# Replacements in a minibinder against VapC

The target is the archaeal tRNA(fMet)-specific endonuclease VapC.

Target sequence: MRSYIVDTYAWVSYFEGKKEFKEAIEENELYTPSIVLAEFSRILVRKRIPQDKRSKTLGFVRKRSLILSLDETNAVKAGEIAEKEGLHLIDGIIYSYVDEDVWLLTGDKHFMNKPFVNLIEGSNAT

Starting binder sequence: MSSAEIARKYADEIFDFIIEAAGGAGMKGYWEISPDMSPEEVRDIIAKILANFSDEEFDKLLEKVSTSPNGELLRKLLEELRAEQ

Co-folded model of the target and the binder:
């Protein structure tokens, strides 16, 4: 059993029924950075999903995973990590929670070749 | 009420039970349901989701549904939709 930081790509892929994300999310311990809730909320609005269904979707994320806040110390570190790793700021914030014990679950190729990442490439639709 | 009308009326409750029994992987189907859909379209979305359940997942769904005040009605609906697959 592994612990994963789950990004927005991974949650969206899970809710869309992608097999590899289904297996990873259902079989492991999950942590969700609070910034991912902001991104996902924005995506759900963009998809024109009504508020009650958005709440249910985000509620599932909150029940299934532990939400990680961005405290002052981690915010400073996240900015340093984003610059050092060549990541956009949001990706840097997400990556700042990762270590040898808690890997990032994502399909975002911006994380390719970075340590402690389980990169699942979404090459096929179901 | 027809099976389609029952499916439309109770779609939110059915999805709550689906999530408890089988997780969120069918949530895309739920996102597609809208107030303007016909009852038949809603029924077909739910049936498609149920077609991807294992027997274990389906049995767990029926177990969860039995806790509802609408449990008998929903159990009959879900069994009907599953059998049509």
């Amino acid at each position: 059993m592994r612990s994963y930081i789950v990004d927005t790509y991974a949650w969206v892929s899970y809710f869309e029924g992608k097999k590899e994300f289904k297996e990873a999310i259902e079989e492991n311990e999950l942590y969700t950075p609070s910034i991912v809730l902001a991104e996902f909320s924005r995506i759900l609005v963009r998809k024109r999903i009504p508020q009650d269904k958005r709440s249910k979707t985000l509620g599932f994320v909150r029940k299934r995973s532990l939400i990680l806040s961005l405290d002052e110390t981690n915010a400073v570190k996240a900015g340093e990590i984003a610059e050092k790793e060549g990541l956009h700021l949001i990706d840097g914030i997400i990556y700042s929670y990762v270590d040898e014990d808690v890997w990032l679950l994502t399909g975002d190729k911006h994380f390719m070749n970075k340590p402690f990442v389980n990169l699942i490439e979404g090459s096929n639709a179901t | 009420m027809s099976s389609a009308e029952i499916a439309r009326k109770y779609a939110d409750e059915i999805f709550d039970f689906i999530i408890e029994a089988a997780g969120g992987a069918g949530m895309k189907g739920y996102w597609e349901i809208s107030p303007d859909m016909s009852p038949e379209e809603v029924r077909d979305i739910i049936a498609k989701i149920l077609a991807n359940f294992s027997d274990e997942e389906f049995d767990k769904l029926l177990e969860k549904v039995s806790t509802s005040p609408n449990g008998e009605l929903l159990r009959k609906l879900l069994e009907e939709l599953r059998a049509e697959q």

All structures and binding effects here are computed predictions that only experiments could confirm.

## Trial 1: G29→K + M37→L + F53→S

True or false: with G29→K + M37→L + F53→S, the binder is predicted to bind less tightly than the template (the best design so far, here the starting one).

Result: False; it is predicted to bind far more tightly and becomes the template. None of these binder positions touches the target steadily, before or after, but binder A25 gains a backbone hydrogen bond with target G17. The replacements may act indirectly through the binder's shape, and none can be credited alone.

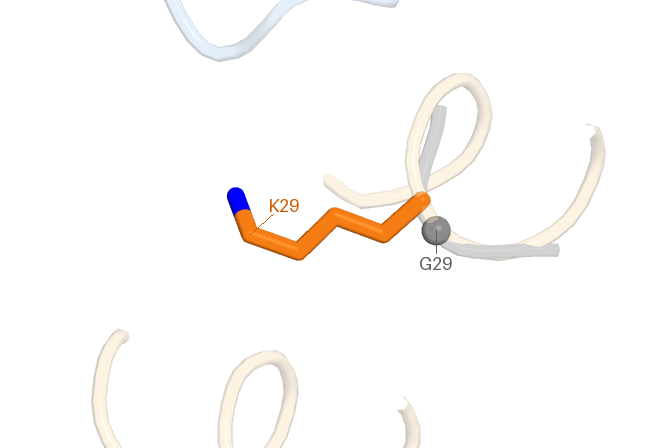
Binder G29→K, old side chain gray and new orange, with no target residue (blue in close-ups) near enough to draw. Throughout, dashed lines are the polar contacts of just the one model drawn; a bond that most other predictions lack is treated as absent in the text.

## Trial 2: K28→F

Tell me plainly: is K28→F predicted to help or harm the binder's binding?

Result: It harms predicted binding greatly. In the binder's second helix, K28 rests against target E16 and forms a backbone hydrogen bond with target F15. Phenylalanine keeps both and reaches further, to target residues including V12, F40, L44 and I49. However, binder Y30 loses its hydrogen bonds to target K53 and K56, and the binder's A25–G26 loop exchanges its bond with target G17 for bonds with Y14 and F15. The added packing may come at the cost of displacing its neighbors.

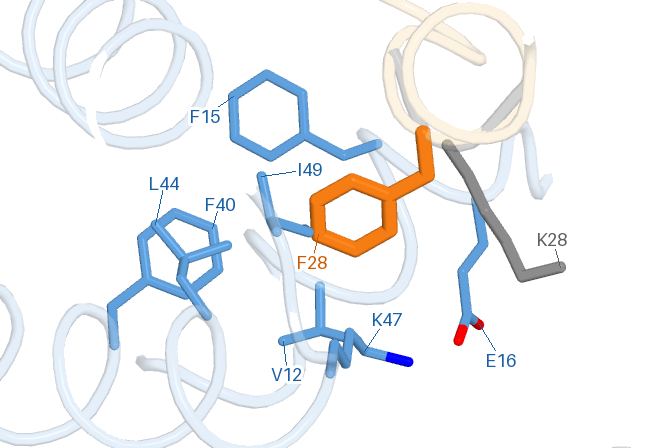
Binder K28→F with target V12, F15, E16, F40, L44, K47 and I49.

## Trial 3: F15→Q + A22→Y + K28→F

What is the predicted net effect on binding when the template receives F15→Q + A22→Y + K28→F?

Result: A large net loss in predicted binding. Binder F15 only grazes target K56, whereas Q15 hydrogen-bonds to target K53; binder position 22 stays marginal to target E26. Binder F28 again spreads over the hydrophobic patch, the loop's bonds rearrange, and binder Y30 loses its backbone bond to target K53. The added replacements do not rescue K28→F.

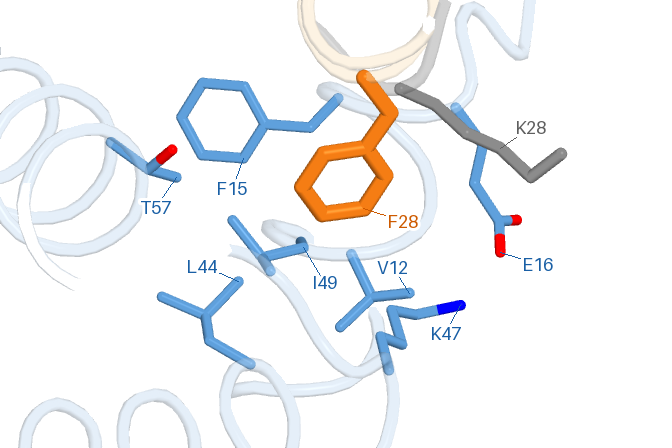
Binder K28→F with target V12, F15, E16, L44, K47, I49 and T57.

## Trial 4: D12→S + G23→A + A25→S

Give me a call on binder D12→S + G23→A + A25→S: keep, cut, or indifferent?

Result: Cut; predicted binding worsens sharply. In the template, D12 lies near the like-charged target D52, G23 skims target Y14 and F60, and A25 nestles against target Y14 and K22. Removing a repulsion seems attractive, but enlarging the small loop residues may outweigh it. The variant cannot be placed reliably on the target, so this remains an inference.

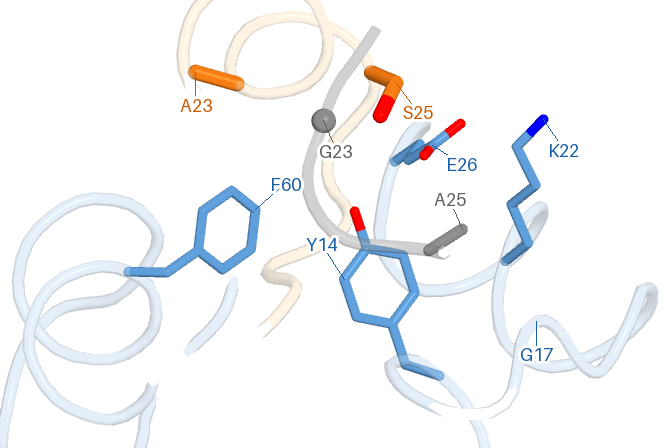
Binder A25→S and G23→A, overlaid on the template's pose, with target Y14, G17, K22, E26 and F60.

## Trial 5: G24→F + M27→Q + E40→K

Would you expect G24→F + M27→Q + E40→K to help this binder engage the target?

Result: No, it is predicted to hinder engagement severely. The template's G24 backbone hydrogen-bonds to target Y14, its M27 lies against target F15 and T57, and its E40 makes no lasting contact. No dependable arrangement emerges for the variant. A crowded loop or a polar glutamine beside an aromatic ring could each be responsible.

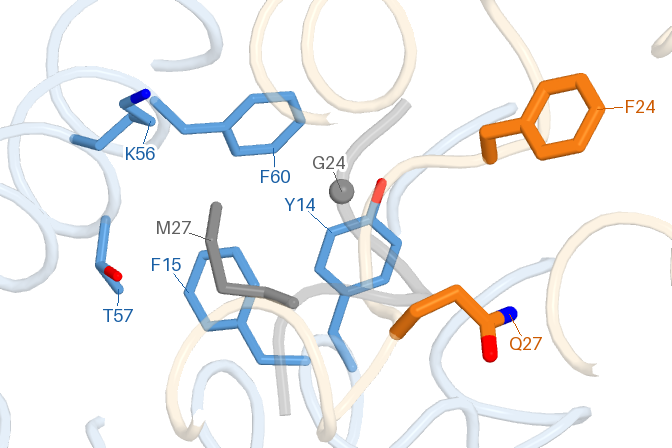
Binder M27→Q and G24→F, overlaid on the template's pose, with target Y14, F15, K56, T57 and F60.

## Trial 6: G24→F

True or false: the binder's G24→F variant is predicted to bind less tightly than the template does.

Result: True, far less tightly in the prediction. This replacement alone leaves the binder's placement uncertain. Glycine allows backbone angles that other residues resist, and the loop may need them to offer its hydrogen bond to target Y14.

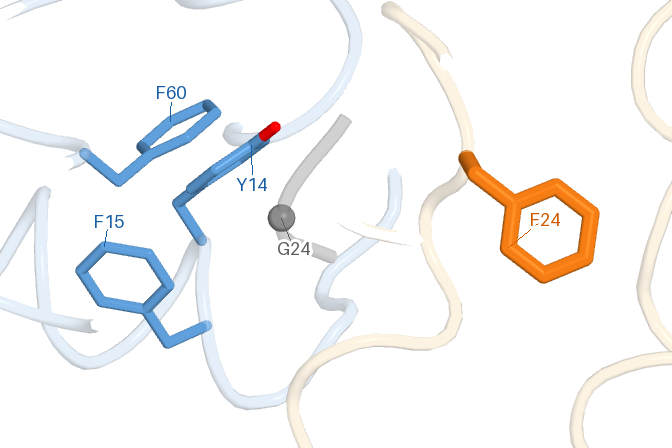
Binder G24→F, overlaid on the template's pose, with target Y14, F15 and F60.

## Trial 7: A25→M

Plainly put, should A25→M help or harm the binder's binding?

Result: It harms computed binding badly. Like alanine, methionine lies against target Y14 and K22, but the backbone hydrogen bond with target G17 gives way to simple contact. The longer side chain probably keeps the loop from seating closely.

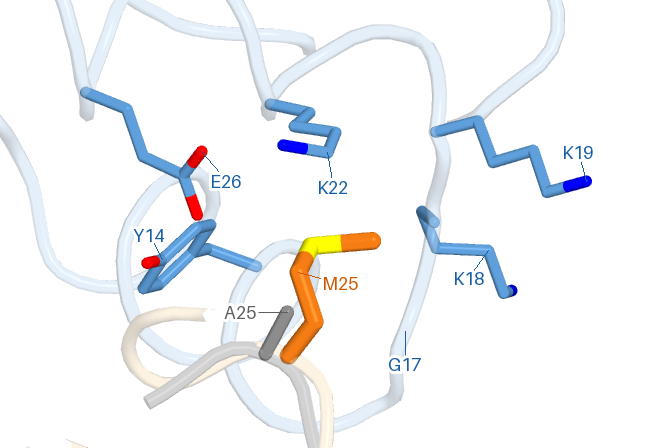
Binder A25→M with target Y14, G17, K18, K19, K22 and E26.

## Trial 8: F15→E + A25→L + M27→L

What net effect on binding is expected from altering the template with F15→E + A25→L + M27→L?

Result: A large predicted loss. Glutamate at binder position 15 might have paired with nearby target K56, but the modelled complex is too uncertain to show new contacts. Branched leucines may fit poorly where binder A25 meets target Y14 and binder M27 meets target F15, though the effects cannot be separated.

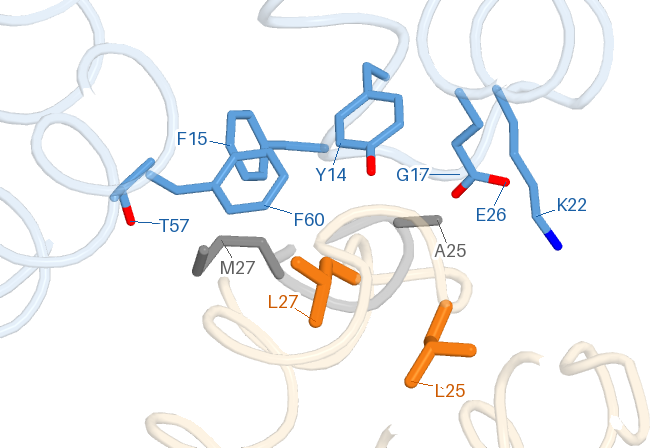
Binder A25→L and M27→L with target Y14, F15, G17, K22, E26, T57 and F60.

## Trial 9: G24→T + A25→R + Y30→Q

What is your call on binder G24→T + A25→R + Y30→Q: keep, cut, or indifferent?

Result: Cut; modelled binding is much worse. The template's Y30 lies along target K53 and K56 and hydrogen-bonds to both. Glutamine can form hydrogen bonds but lacks a ring to cover the lysines' hydrocarbon stems. With the loop also enlarged and no trustworthy placement, the cause is unresolved.

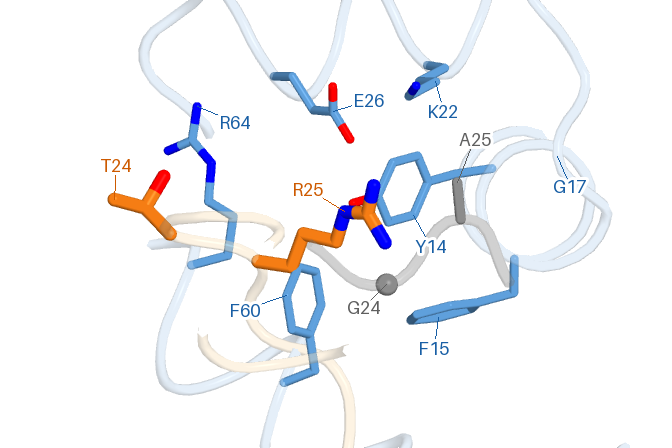
Binder A25→R and G24→T, overlaid on the template's pose, with target Y14, F15, G17, K22, E26, F60 and R64.

## Trial 10: M27→F

Would you expect M27→F to help the binder engage VapC?

Result: No, predicted engagement falls steeply. Binder M27 fits against target F15 and T57, whereas the variant finds no convincing position. Hydrophobicity alone appears insufficient: this site may need methionine's slim, flexible chain.

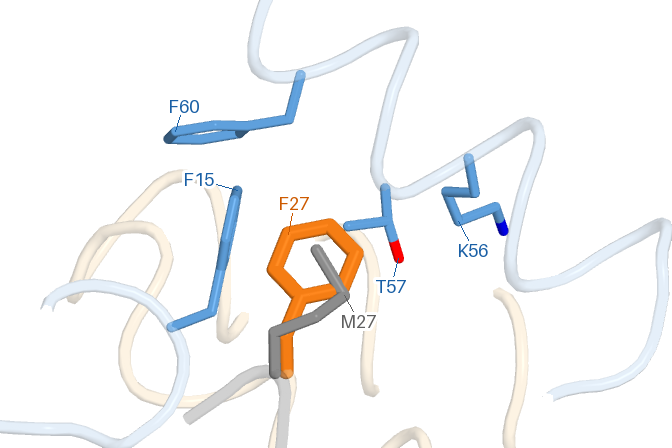
Binder M27→F with target F15, K56, T57 and F60.

## Trial 11: G24→M + A25→T + Y30→Q

True or false: the binder with G24→M + A25→T + Y30→Q is expected to bind less tightly than the template.

Result: True, it is expected to bind much less tightly. The original residues hydrogen-bond to target Y14, G17, K53 and K56, and the new contacts cannot be assigned. Loop crowding and loss of the tyrosine ring are both plausible causes.

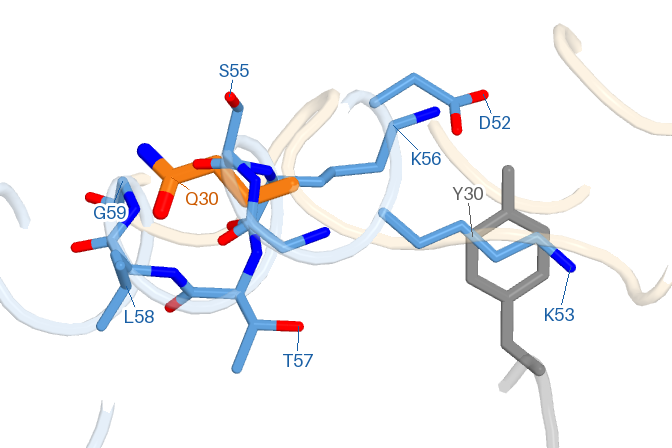
Binder Y30→Q, overlaid on the template's pose, with target D52 through G59.

## Trial 12: G24→F + A25→S + Y30→F

Tell me plainly: does G24→F + A25→S + Y30→F help or harm the binder's predicted binding?

Result: It harms predicted binding considerably. Binder F30 retains a ring but lacks the hydroxyl for bonding to target K56. The variant's placement is unclear, and since G24→F is damaging alone, the trial says little about that hydroxyl's worth.

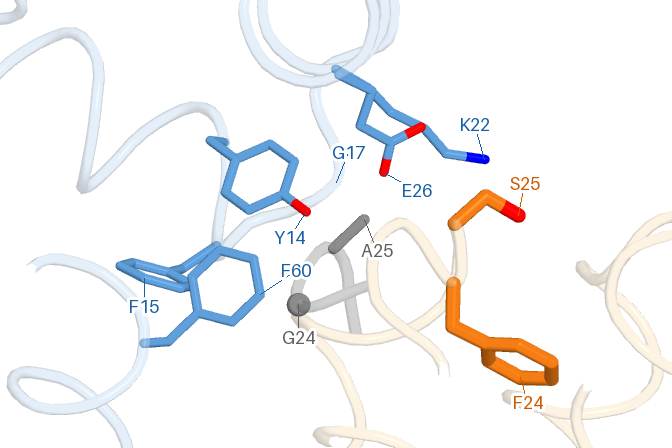
Binder A25→S and G24→F, overlaid on the template's pose, with target Y14, F15, G17, K22, E26 and F60.

## Trial 13: D16→F + Y30→Q + E57→Y

What is the computed net effect of giving the template D16→F + Y30→Q + E57→Y?

Result: A large net loss in computed binding. Replacing binder E57 removes a like charge near target E26, but replacing binder D16 removes a salt bridge to target K56, which binder Y30 also holds. Weakening the grip on that lysine may be the problem, though no reliable complex is available to check.

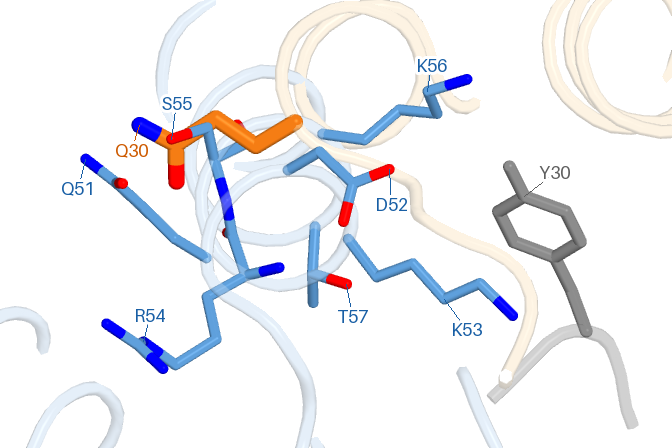
Binder Y30→Q, overlaid on the template's pose, with target Q51 through T57.

## Trial 14: I19→L

Give me a call on binder I19→L: keep, cut, or indifferent?

Result: Keep; predicted binding improves, and this variant becomes the template. In the binder's first helix, I19 touches target K56 and F60, while L19 settles against F60 alone. Leucine generally suits helices better and may meet the ring more comfortably, but the contacts themselves do not explain the gain.

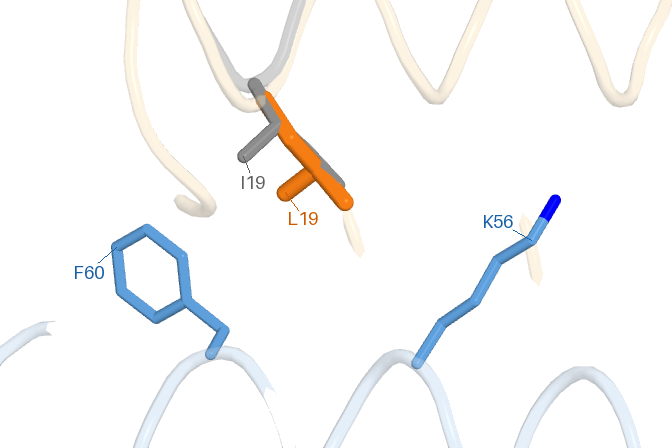
Binder I19→L with target K56 and F60.

## Trial 15: D12→S + D16→A + G26→P

Would you expect D12→S + D16→A + G26→P to help this binder engage the target?

Result: No, it is expected to hinder engagement strongly. Serine removes the like charge near target D52, but alanine cannot form the salt bridge to target K56. Proline restricts the loop where binder G26 brushes target F15. Either cost could matter, and the variant has no well-defined placement to distinguish them.

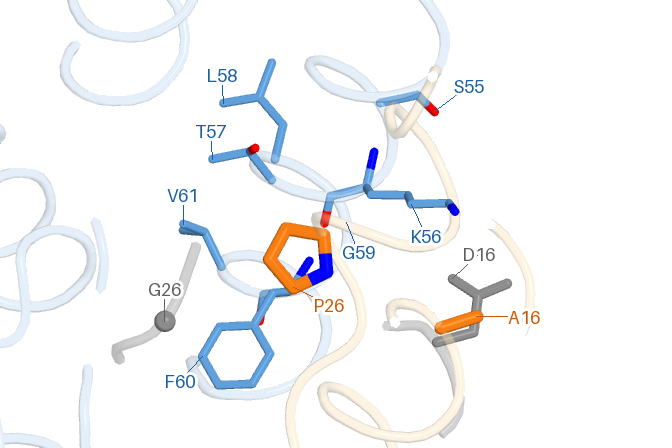
Binder G26→P and D16→A, overlaid on the template's pose, with target S55 through V61.

## Trial 16: D12→N + A25→L + K28→E

True or false: the binder's D12→N + A25→L + K28→E variant is modelled to bind less tightly than the template.

Result: True; modelled binding is far weaker. Binder N12 avoids the repulsion from target D52, but binder L25 and E28 lose the backbone bonds with target G17 and F15 and scarcely reach the surface. Binder D16 and L19 gain packing against target K56, while binder Y30 loses its hydrogen bond there. Leucine's bulk, or repulsion between binder E28 and target E16, may loosen the fit.

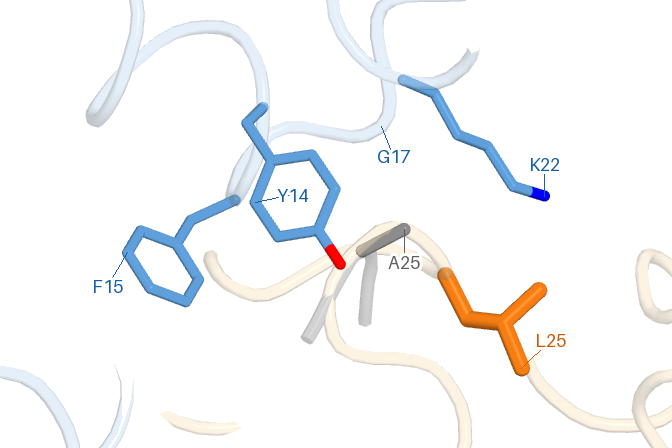
Binder A25→L with target Y14, F15, G17 and K22.

## Trial 17: K28→R

In plain terms, is K28→R expected to help or harm the binder's binding?

Result: It harms predicted binding greatly. Binder K28 sits against target E16 and bonds to the backbone of target F15, while the arginine variant cannot be positioned with confidence. The charge is unchanged, so arginine's longer, broader side chain may be the obstacle.

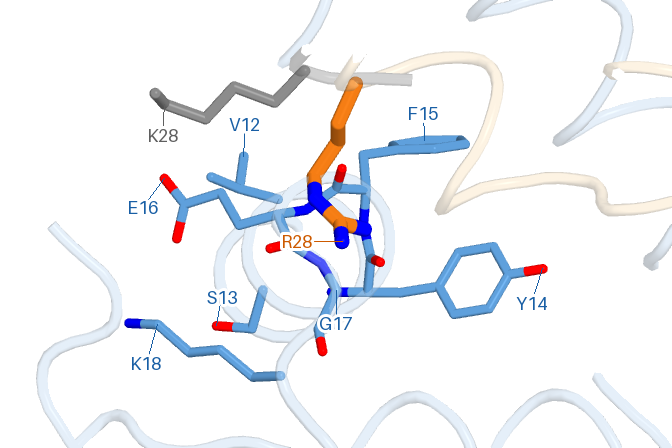
Binder K28→R, overlaid on the template's pose, with target V12 through K18.

## The design with I19→L + G29→K + M37→L + F53→S

The best design carries the replacements from trials 1 and 14 and is predicted to bind far better than the starting binder.

Final binder sequence: MSSAEIARKYADEIFDFILEAAGGAGMKKYWEISPDLSPEEVRDIIAKILANSSDEEFDKLLEKVSTSPNGELLRKLLEELRAEQ

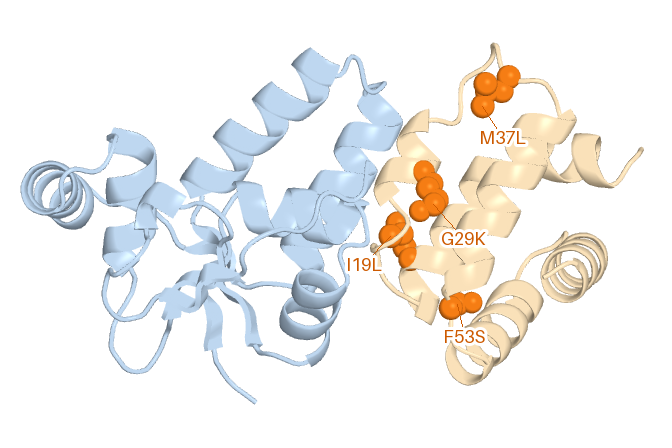
The final complex, target pale blue and binder pale orange, with side chains that differ from the start as orange spheres.

The predictions favor a compact binder loop, with G24 and A25 offering backbone hydrogen bonds to target Y14 and G17. In the second helix they favor flexible methionine at 27, against target F15 and T57, and lysine at 28, beside target E16. In the first helix, leucine at 19 is preferred to isoleucine against target F60.

Other binder positions carry the modelled interface without being tested alone. Acidic D16 and aromatic Y30 hold target K56, and the backbones of Y30 and I33 bond to target K53. Binder W31, never replaced, lays its large ring against target F40, L44 and I49 and hydrogen-bonds to target T57.

Like charges remain at binder D12 and E57, but their removal is tried only alongside other replacements, so its value is unknown. The predictions argue against bulk at binder positions 24 and 25, phenylalanine at 27 or 28, arginine at 28, and extra hydrophobic contact that disturbs the existing hydrogen bonds.